The NlpC/P60 domain of Enterococcus faecium protein P54 poses a mixed chemical problem. The site is built largely from loops, where aromatic rings and prolines lie among glycines and polar or charged groups. A binder has to cover the nonpolar surfaces while giving any polar group it buries a partner in place of water.

The target sequence is: SVNGAAIVAEAYKYIGTPYVWGGKDPSGFDCSGFTRYVYLQVTGRDIGGWTVPQESAGTKISVSQAKAGDLLFWGSAGGTYHVAISLGGGQYIHAPQPGENVKVGSVQWYTPDFAVSM

The starting binder is a 123-residue nanobody: EVQLVESGGGLVQAGGSLRLFCAASGFPVRNTPMSWLRQAPGKRREWVALIWPNGTTYYADSVKDRFTISRDNAKNTVSLQMNSLKPEDTAIYFCARDHASRPDDDDDYAAYWGQGTQVTVSS

Folding the sequences together gives this model.
């Protein structure tokens, strides 16, 4: 299984990186470009180019079961539109939207629909 | 379940205006990027405008300064004000729940959209 602490440590390096729609590297990320890049750095595996393929990178679980390093998804499976890296404890890190940077968010303010155990 | 219903299309003279509406059900429009796309006969579907949850808007160059996307969170609707219409704006217009990232391959793009509303601009 994936080392969640290593994933979280890598993800934190990119706090402040601008959101860029279609961005996949530290010059600018979109949501799935961020998760993909972090997983490439830590694990060497490409988890998928956008949110829908990333749904299959692990086992679907509920948001309440998500641990640090797991993925959180918004939207129905097959039709997801956003993805983030869980920090555990109802927090996550993500590239959110234009005009913002990679940052920490909370499930109570922006609630994912499901998670994927990595 | 998730439904998007577009309305407001019709026939209009070049230089005229139309306002399109999109009624969403099954999800709150405030939580997701929402967009308008269009498809002219024989052409690929093209993105037109997008509004993000924080209110940030983005437009295709071909419609910039002529079209305005807006969202009414209370009514759960998205609209597109189209001014200074040109014959090349003729298309079926679709409202979509958009994607917060772009796919590497456009063939894998999956978004919910409605049946569309026809806009025809005559000279």
């Amino acid at each position: 299984s994936v080392n969640g602490a290593a994933i979280v440590a890598e993800a934190y390096k990119y706090i402040g990186t601008p959101y860029v729609w279609g961005g996949k590297d530290p010059s600018g990320f979109d949501c799935s470009g961020f998760t993909r890049y972090v997983y490439l750095q830590v694990t060497g595996r490409d988890i998928g180019g956008w949110t829908v393929p990333q749904e299959s990178a692990g086992t679907k679980i509920s948001v309440s079961q998500a641990k640090a390093g797991d993925l959180l998804f918004w939207g129905s499976a097959g039709g997801t539109y956003h993805v983030a890296i869980s920090l555990g404890g109802g927090q996550y890190i993500h590239a959110p939207q234009p005009g913002e940077n990679v940052k920490v968010g909370s499930v109570q303010w922006y609630t994912p629909d499901f998670a994927v155990s990595m | 379940e998730v439904q998007l219903v577009e309305s407001g299309g019709g026939l209009v003279q070049a230089g005229g205006s139309l306002r399109l509406f999109c009624a969403a059900s099954g999800f709150p429009v405030r939580n997701t990027p929402m967009s308008w796309l269009r498809q002219a006969p024989g052409k690929r579907r093209e993105w037109v405008a997008l509004i993000w949850p924080n209110g940030t808007t983005y437009y295709a160059d071909s419609v910039k300064d002529r079209f305005t996307i807006s969202r009414d969170n209370a009514k759960n609707t998205v609209s597109l004000q189209m001014n200074s219409l040109k014959p090349e704006d003729t298309a079926i217009y679709f409202c979509a729940r958009d994607h917060a990232s772009r796919p590497d391959d456009d063939d894998d793009y999956a978004a919910y959209w409605g049946q569309g509303t026809q806009v025809t601009v005559s000279s």

Every structure and every effect on binding described here is computed rather than measured. Residues are numbered sequentially along each chain, not by an antibody scheme. Each design adds one mutation to the reference, meaning the best design so far, and is compared with it.

## Design 1: H99F

H99F replaces a histidine in the binder's CDR3 loop with a nonpolar ring. The starting binder cannot be placed reliably on the target, so the histidine's contacts are unknown. The predicted hold is neither tighter nor looser, and remains poor. The variant has no dependable placement either, and the starting sequence stays the reference.

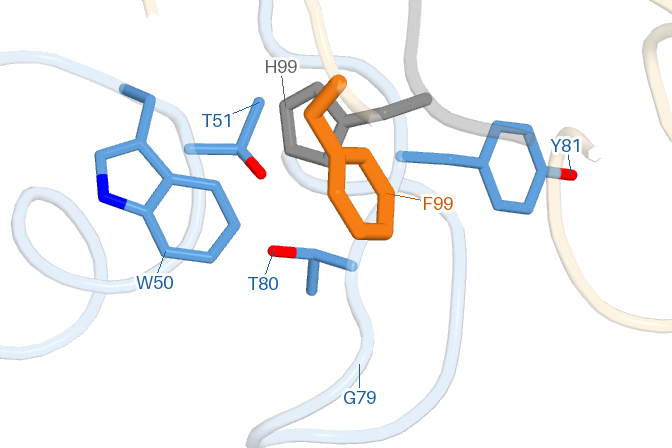
H99F is shown with the old side chain in gray, the new one in orange, and target residues W50, T51, G79, T80 and Y81 in blue. These views use one predicted model apiece and draw its polar contacts as dashes; a bond that most other predictions lack is treated as absent in the text.

## Design 2: N54L

N54L swaps a CDR2 amide, whose partners are unknown, for a hydrocarbon of similar size. The N54L form is predicted to grip the target about as tightly as the reference. Its position remains uncertain, leaving no contacts to interpret, and the mutation is dropped.

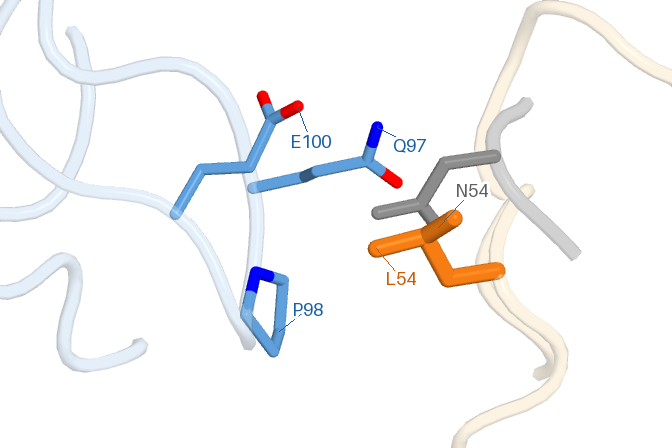
N54L is shown with target residues Q97, P98 and E100.

## Design 3: P53I

P53I exchanges a CDR2 proline, also without assignable contacts, for a branched residue that allows more backbone freedom. In the prediction, this neither helps nor hurts the poor binding. The binder still finds no settled orientation, so P53 stays.

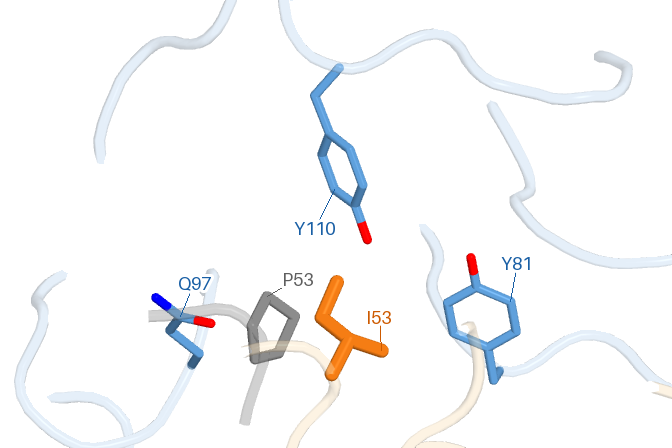
P53I is shown with target residues Y81, Q97 and Y110.

## Design 4: P103Y

P103Y puts a large aromatic side chain in place of a CDR3 proline with no established partners. The variant shows unchanged, equally poor predicted binding. The added ring yields no trustworthy model of the complex and is not kept.

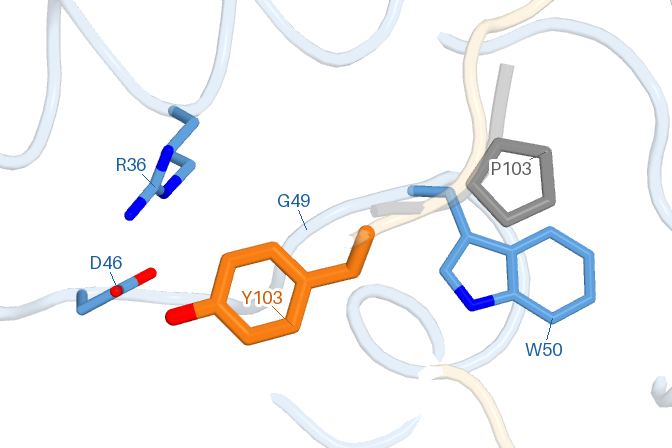
P103Y is shown with target residues R36, D46, G49 and W50.

## Design 5: T32P

T32P replaces a CDR1 threonine, whose contacts are likewise unknown, with proline. The binder's predicted hold on the target becomes far tighter.

The complex now has a defined arrangement, with binder P32 resting against target Y81. Proline pairs well with aromatic rings and restricts the backbone, so it may both supply a contact and steady CDR1. T32P is carried forward in the new reference.

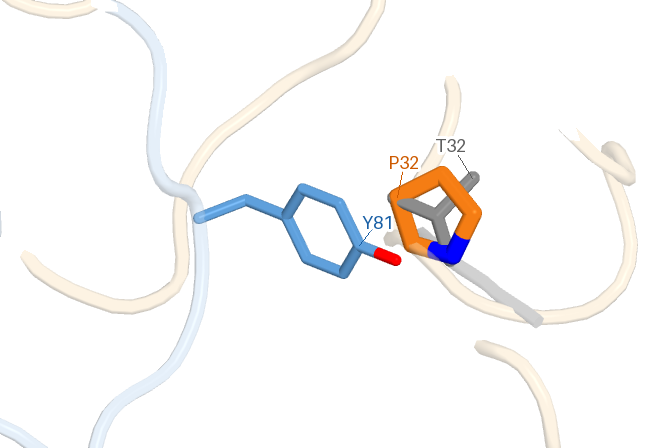
T32P is shown with target residue Y81.

## Design 6: D104Y

D104Y turns a CDR3 aspartate, which has no consistent target partner in this reference, into tyrosine. This form is expected to grip about as tightly as the reference.

The tyrosine lies against target W21. Binder R102 gains contacts with target W21 and W50, but binder S101 loses target D30 and S32, and binder R97 loses its hydrogen bond to the target's G79 backbone. Gains and losses plausibly cancel, and D104 stays.

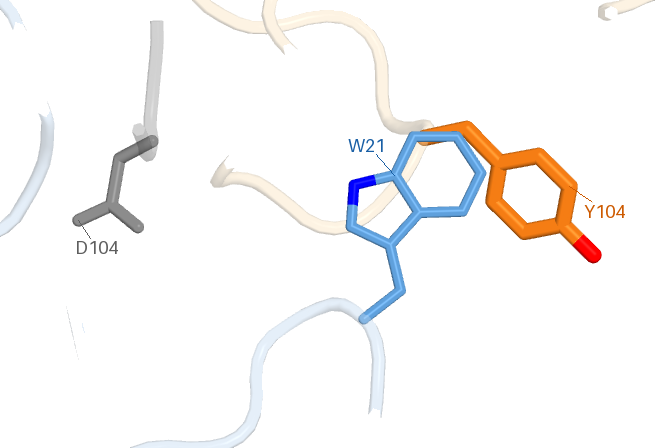
D104Y is shown with target residue W21, with the old binder laid onto the new pose.

## Design 7: Y58E

Y58E introduces a negative charge in CDR2, where the tyrosine leans on target P98. The mutation neither helps nor hurts computed binding appreciably.

Glutamate only grazes P98, while binder H99 picks up target W21. The tyrosine's contact may be worth little, or its loss may be offset. The reference is unchanged.

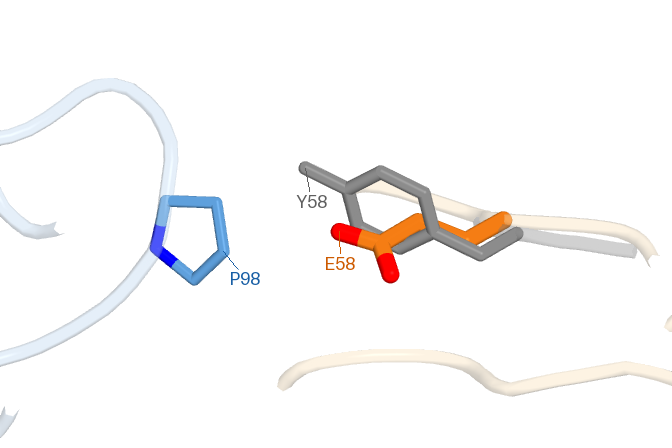
Y58E is shown with target residue P98.

## Design 8: H99L

H99L places leucine in CDR3, where histidine touches target W50, T51 and Y81 and hydrogen-bonds to T51. The variant shows essentially unchanged predicted binding.

Leucine keeps W50 and Y81 and reaches target T80, but its side chain cannot hydrogen-bond. Among other shifts, target W21 gains binder W47 and Y58 as neighbors and loses binder W52. This looks like an even exchange, and H99 is retained.

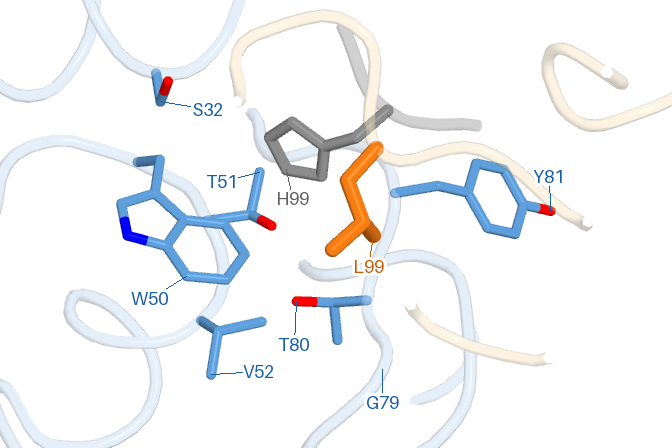
H99L is shown with target residues including W50, T51, T80 and Y81.

## Design 9: P32Y

P32Y substitutes tyrosine for the CDR1 proline that sits against target Y81. The modelled hold is neither noticeably tighter nor looser.

Tyrosine also meets Y81. Elsewhere, binder N31 loses target Y110, while binder A100 gains a backbone hydrogen bond to target C31. Since tyrosine does about as well, proline's rigidity is unlikely to be the whole explanation for its advantage over threonine. A ring against Y81 may be what counts. P32 stays.

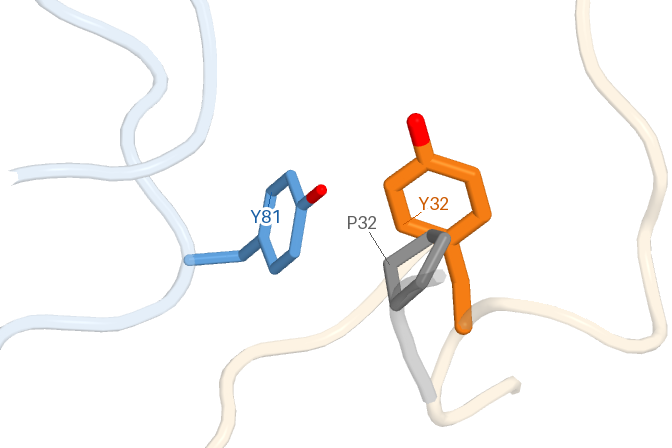
P32Y is shown with target residue Y81.

## Design 10: T56I

T56I replaces a CDR2 threonine that only brushes target P98 with isoleucine. The T56I form is predicted to grip the target more tightly.

Isoleucine settles against P98, with no contact changes seen elsewhere. It keeps threonine's branched shape but trades the hydroxyl for more hydrocarbon, which probably suits the nonpolar proline ring better. T56I joins T32P in the reference.

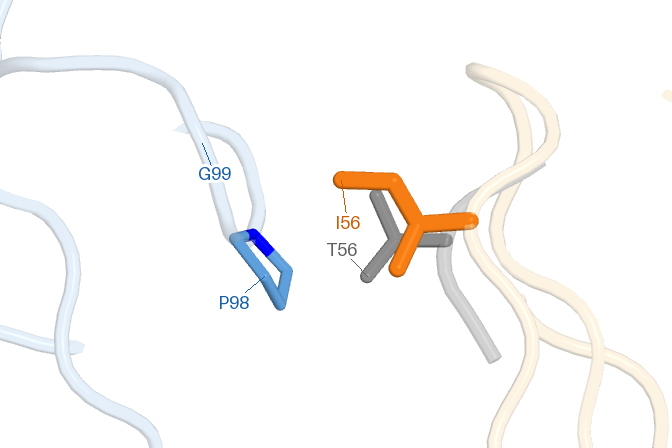
T56I is shown with target residues P98 and G99.

## Design 11: D104Y

D104Y is now made in the updated reference, where the CDR3 aspartate forms a salt bridge with target K24. Here the mutation hurts predicted binding.

Tyrosine finds no lasting partner. Binder N31 and P53 also lose packing contacts, although binder P33, W47 and L50 gain some. Losing the charge pair is a likely cause: in design 6 there was no steady salt bridge to lose, and the tyrosine reached target W21. A mutation's effect can thus depend on its background. D104 is kept.

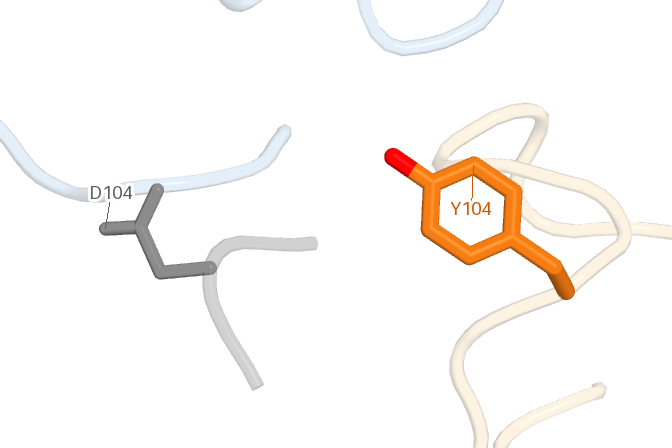
D104Y is shown with the old binder laid onto the new pose and no target residue close enough to draw.

## Design 12: H99I

H99I puts isoleucine at the CDR3 position where histidine now touches target W50, bonds through its backbone to target W21, and hydrogen-bonds to the backbone of target T80. The variant shows what is probably poorer predicted binding.

Isoleucine preserves the W21 and W50 contacts and adds target Y81, but the T80 bond disappears and binder D108 leaves W50. Leucine also lacked a polar side chain yet was tolerated in the earlier reference, so the missing bond may not be the full explanation. Isoleucine's branching near the backbone could contribute. H99 stays.

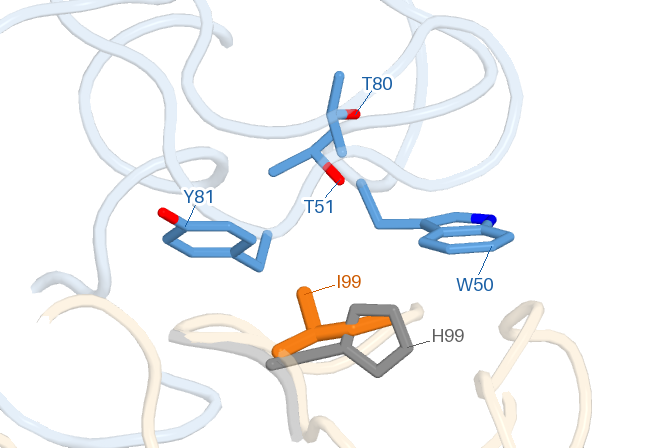
H99I is shown with target residues W50, T51, T80 and Y81.

## Design 13: Y58M

Y58M gives CDR2 a flexible methionine in place of a tyrosine that, in this reference, only skims target P98. The predicted hold stays about the same.

Methionine contacts target W21 and P98, and other packing contacts come and go. Together with Y58E, this suggests that the position is tolerant and that extra contacts need not strengthen predicted binding. The mutation is not kept.

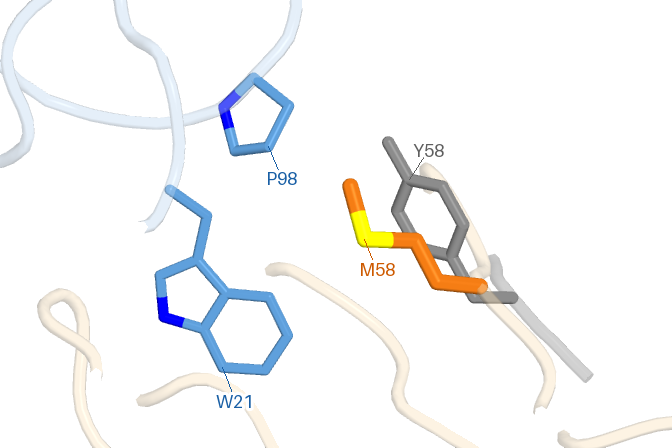
Y58M is shown with target residues W21 and P98.

## Design 14: A110I

A110I enlarges a CDR3 alanine that has no persistent contact with the target. This form is predicted to grip slightly more tightly.

Isoleucine has no persistent contact either, so direct packing does not explain the gain. Binder Y109 replaces binder D108 against target W50, binder H99 gains target Y81, and the backbone of binder S101 bonds to target W21. The larger side chain may subtly reshape CDR3. A110I is carried forward.

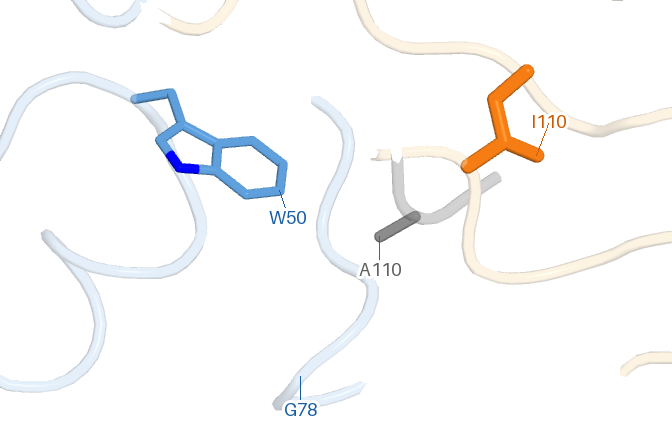
A110I is shown with target residues W50 and G78.

## What the target asks of a binder

The best design overall combines T32P, T56I and A110I: EVQLVESGGGLVQAGGSLRLFCAASGFPVRNPPMSWLRQAPGKRREWVALIWPNGITYYADSVKDRFTISRDNAKNTVSLQMNSLKPEDTAIYFCARDHASRPDDDDDYIAYWGQGTQVTVSS

Its predicted binding is far better than that of the starting nanobody, though the modelled interface is only moderately confident.

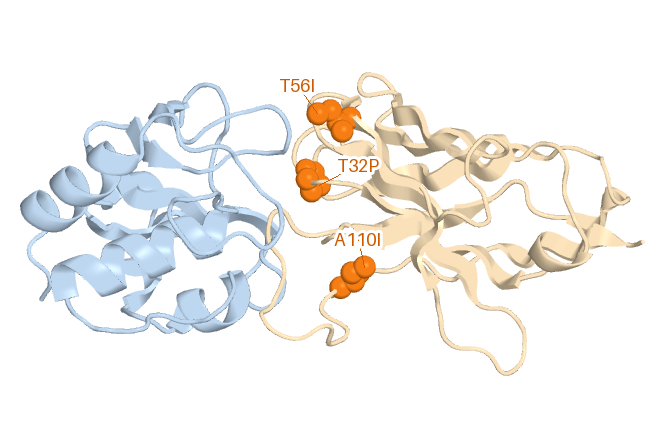
The final complex is shown with the target in pale blue, the binder in pale orange, and the side chains changed by T32P, T56I and A110I as orange spheres.

The predictions favor nonpolar surfaces set against the target's rings. Binder position 32 does well with proline or tyrosine against target Y81, and position 56 with isoleucine against target P98. Isoleucine at binder position 110 adds a slight, apparently indirect benefit, while position 58 accepts quite different side chains.

Other modelled contacts carry much of the interface, although no mutation tests them individually. Binder W52 lies against target Y19, W21, Q97 and P98, and the backbone of binder A100 through R102 hydrogen-bonds to target Y19, W21, K24, D30 and Y81.

The predictions also favor keeping aspartate at binder position 104, which pairs with target K24 and R36 in the final model. Histidine suits binder position 99, beside target W50 and Y81, where leucine was also tolerated. The changes to avoid are trading an engaged salt bridge at 104 for an aromatic ring and, less certainly, placing isoleucine at 99.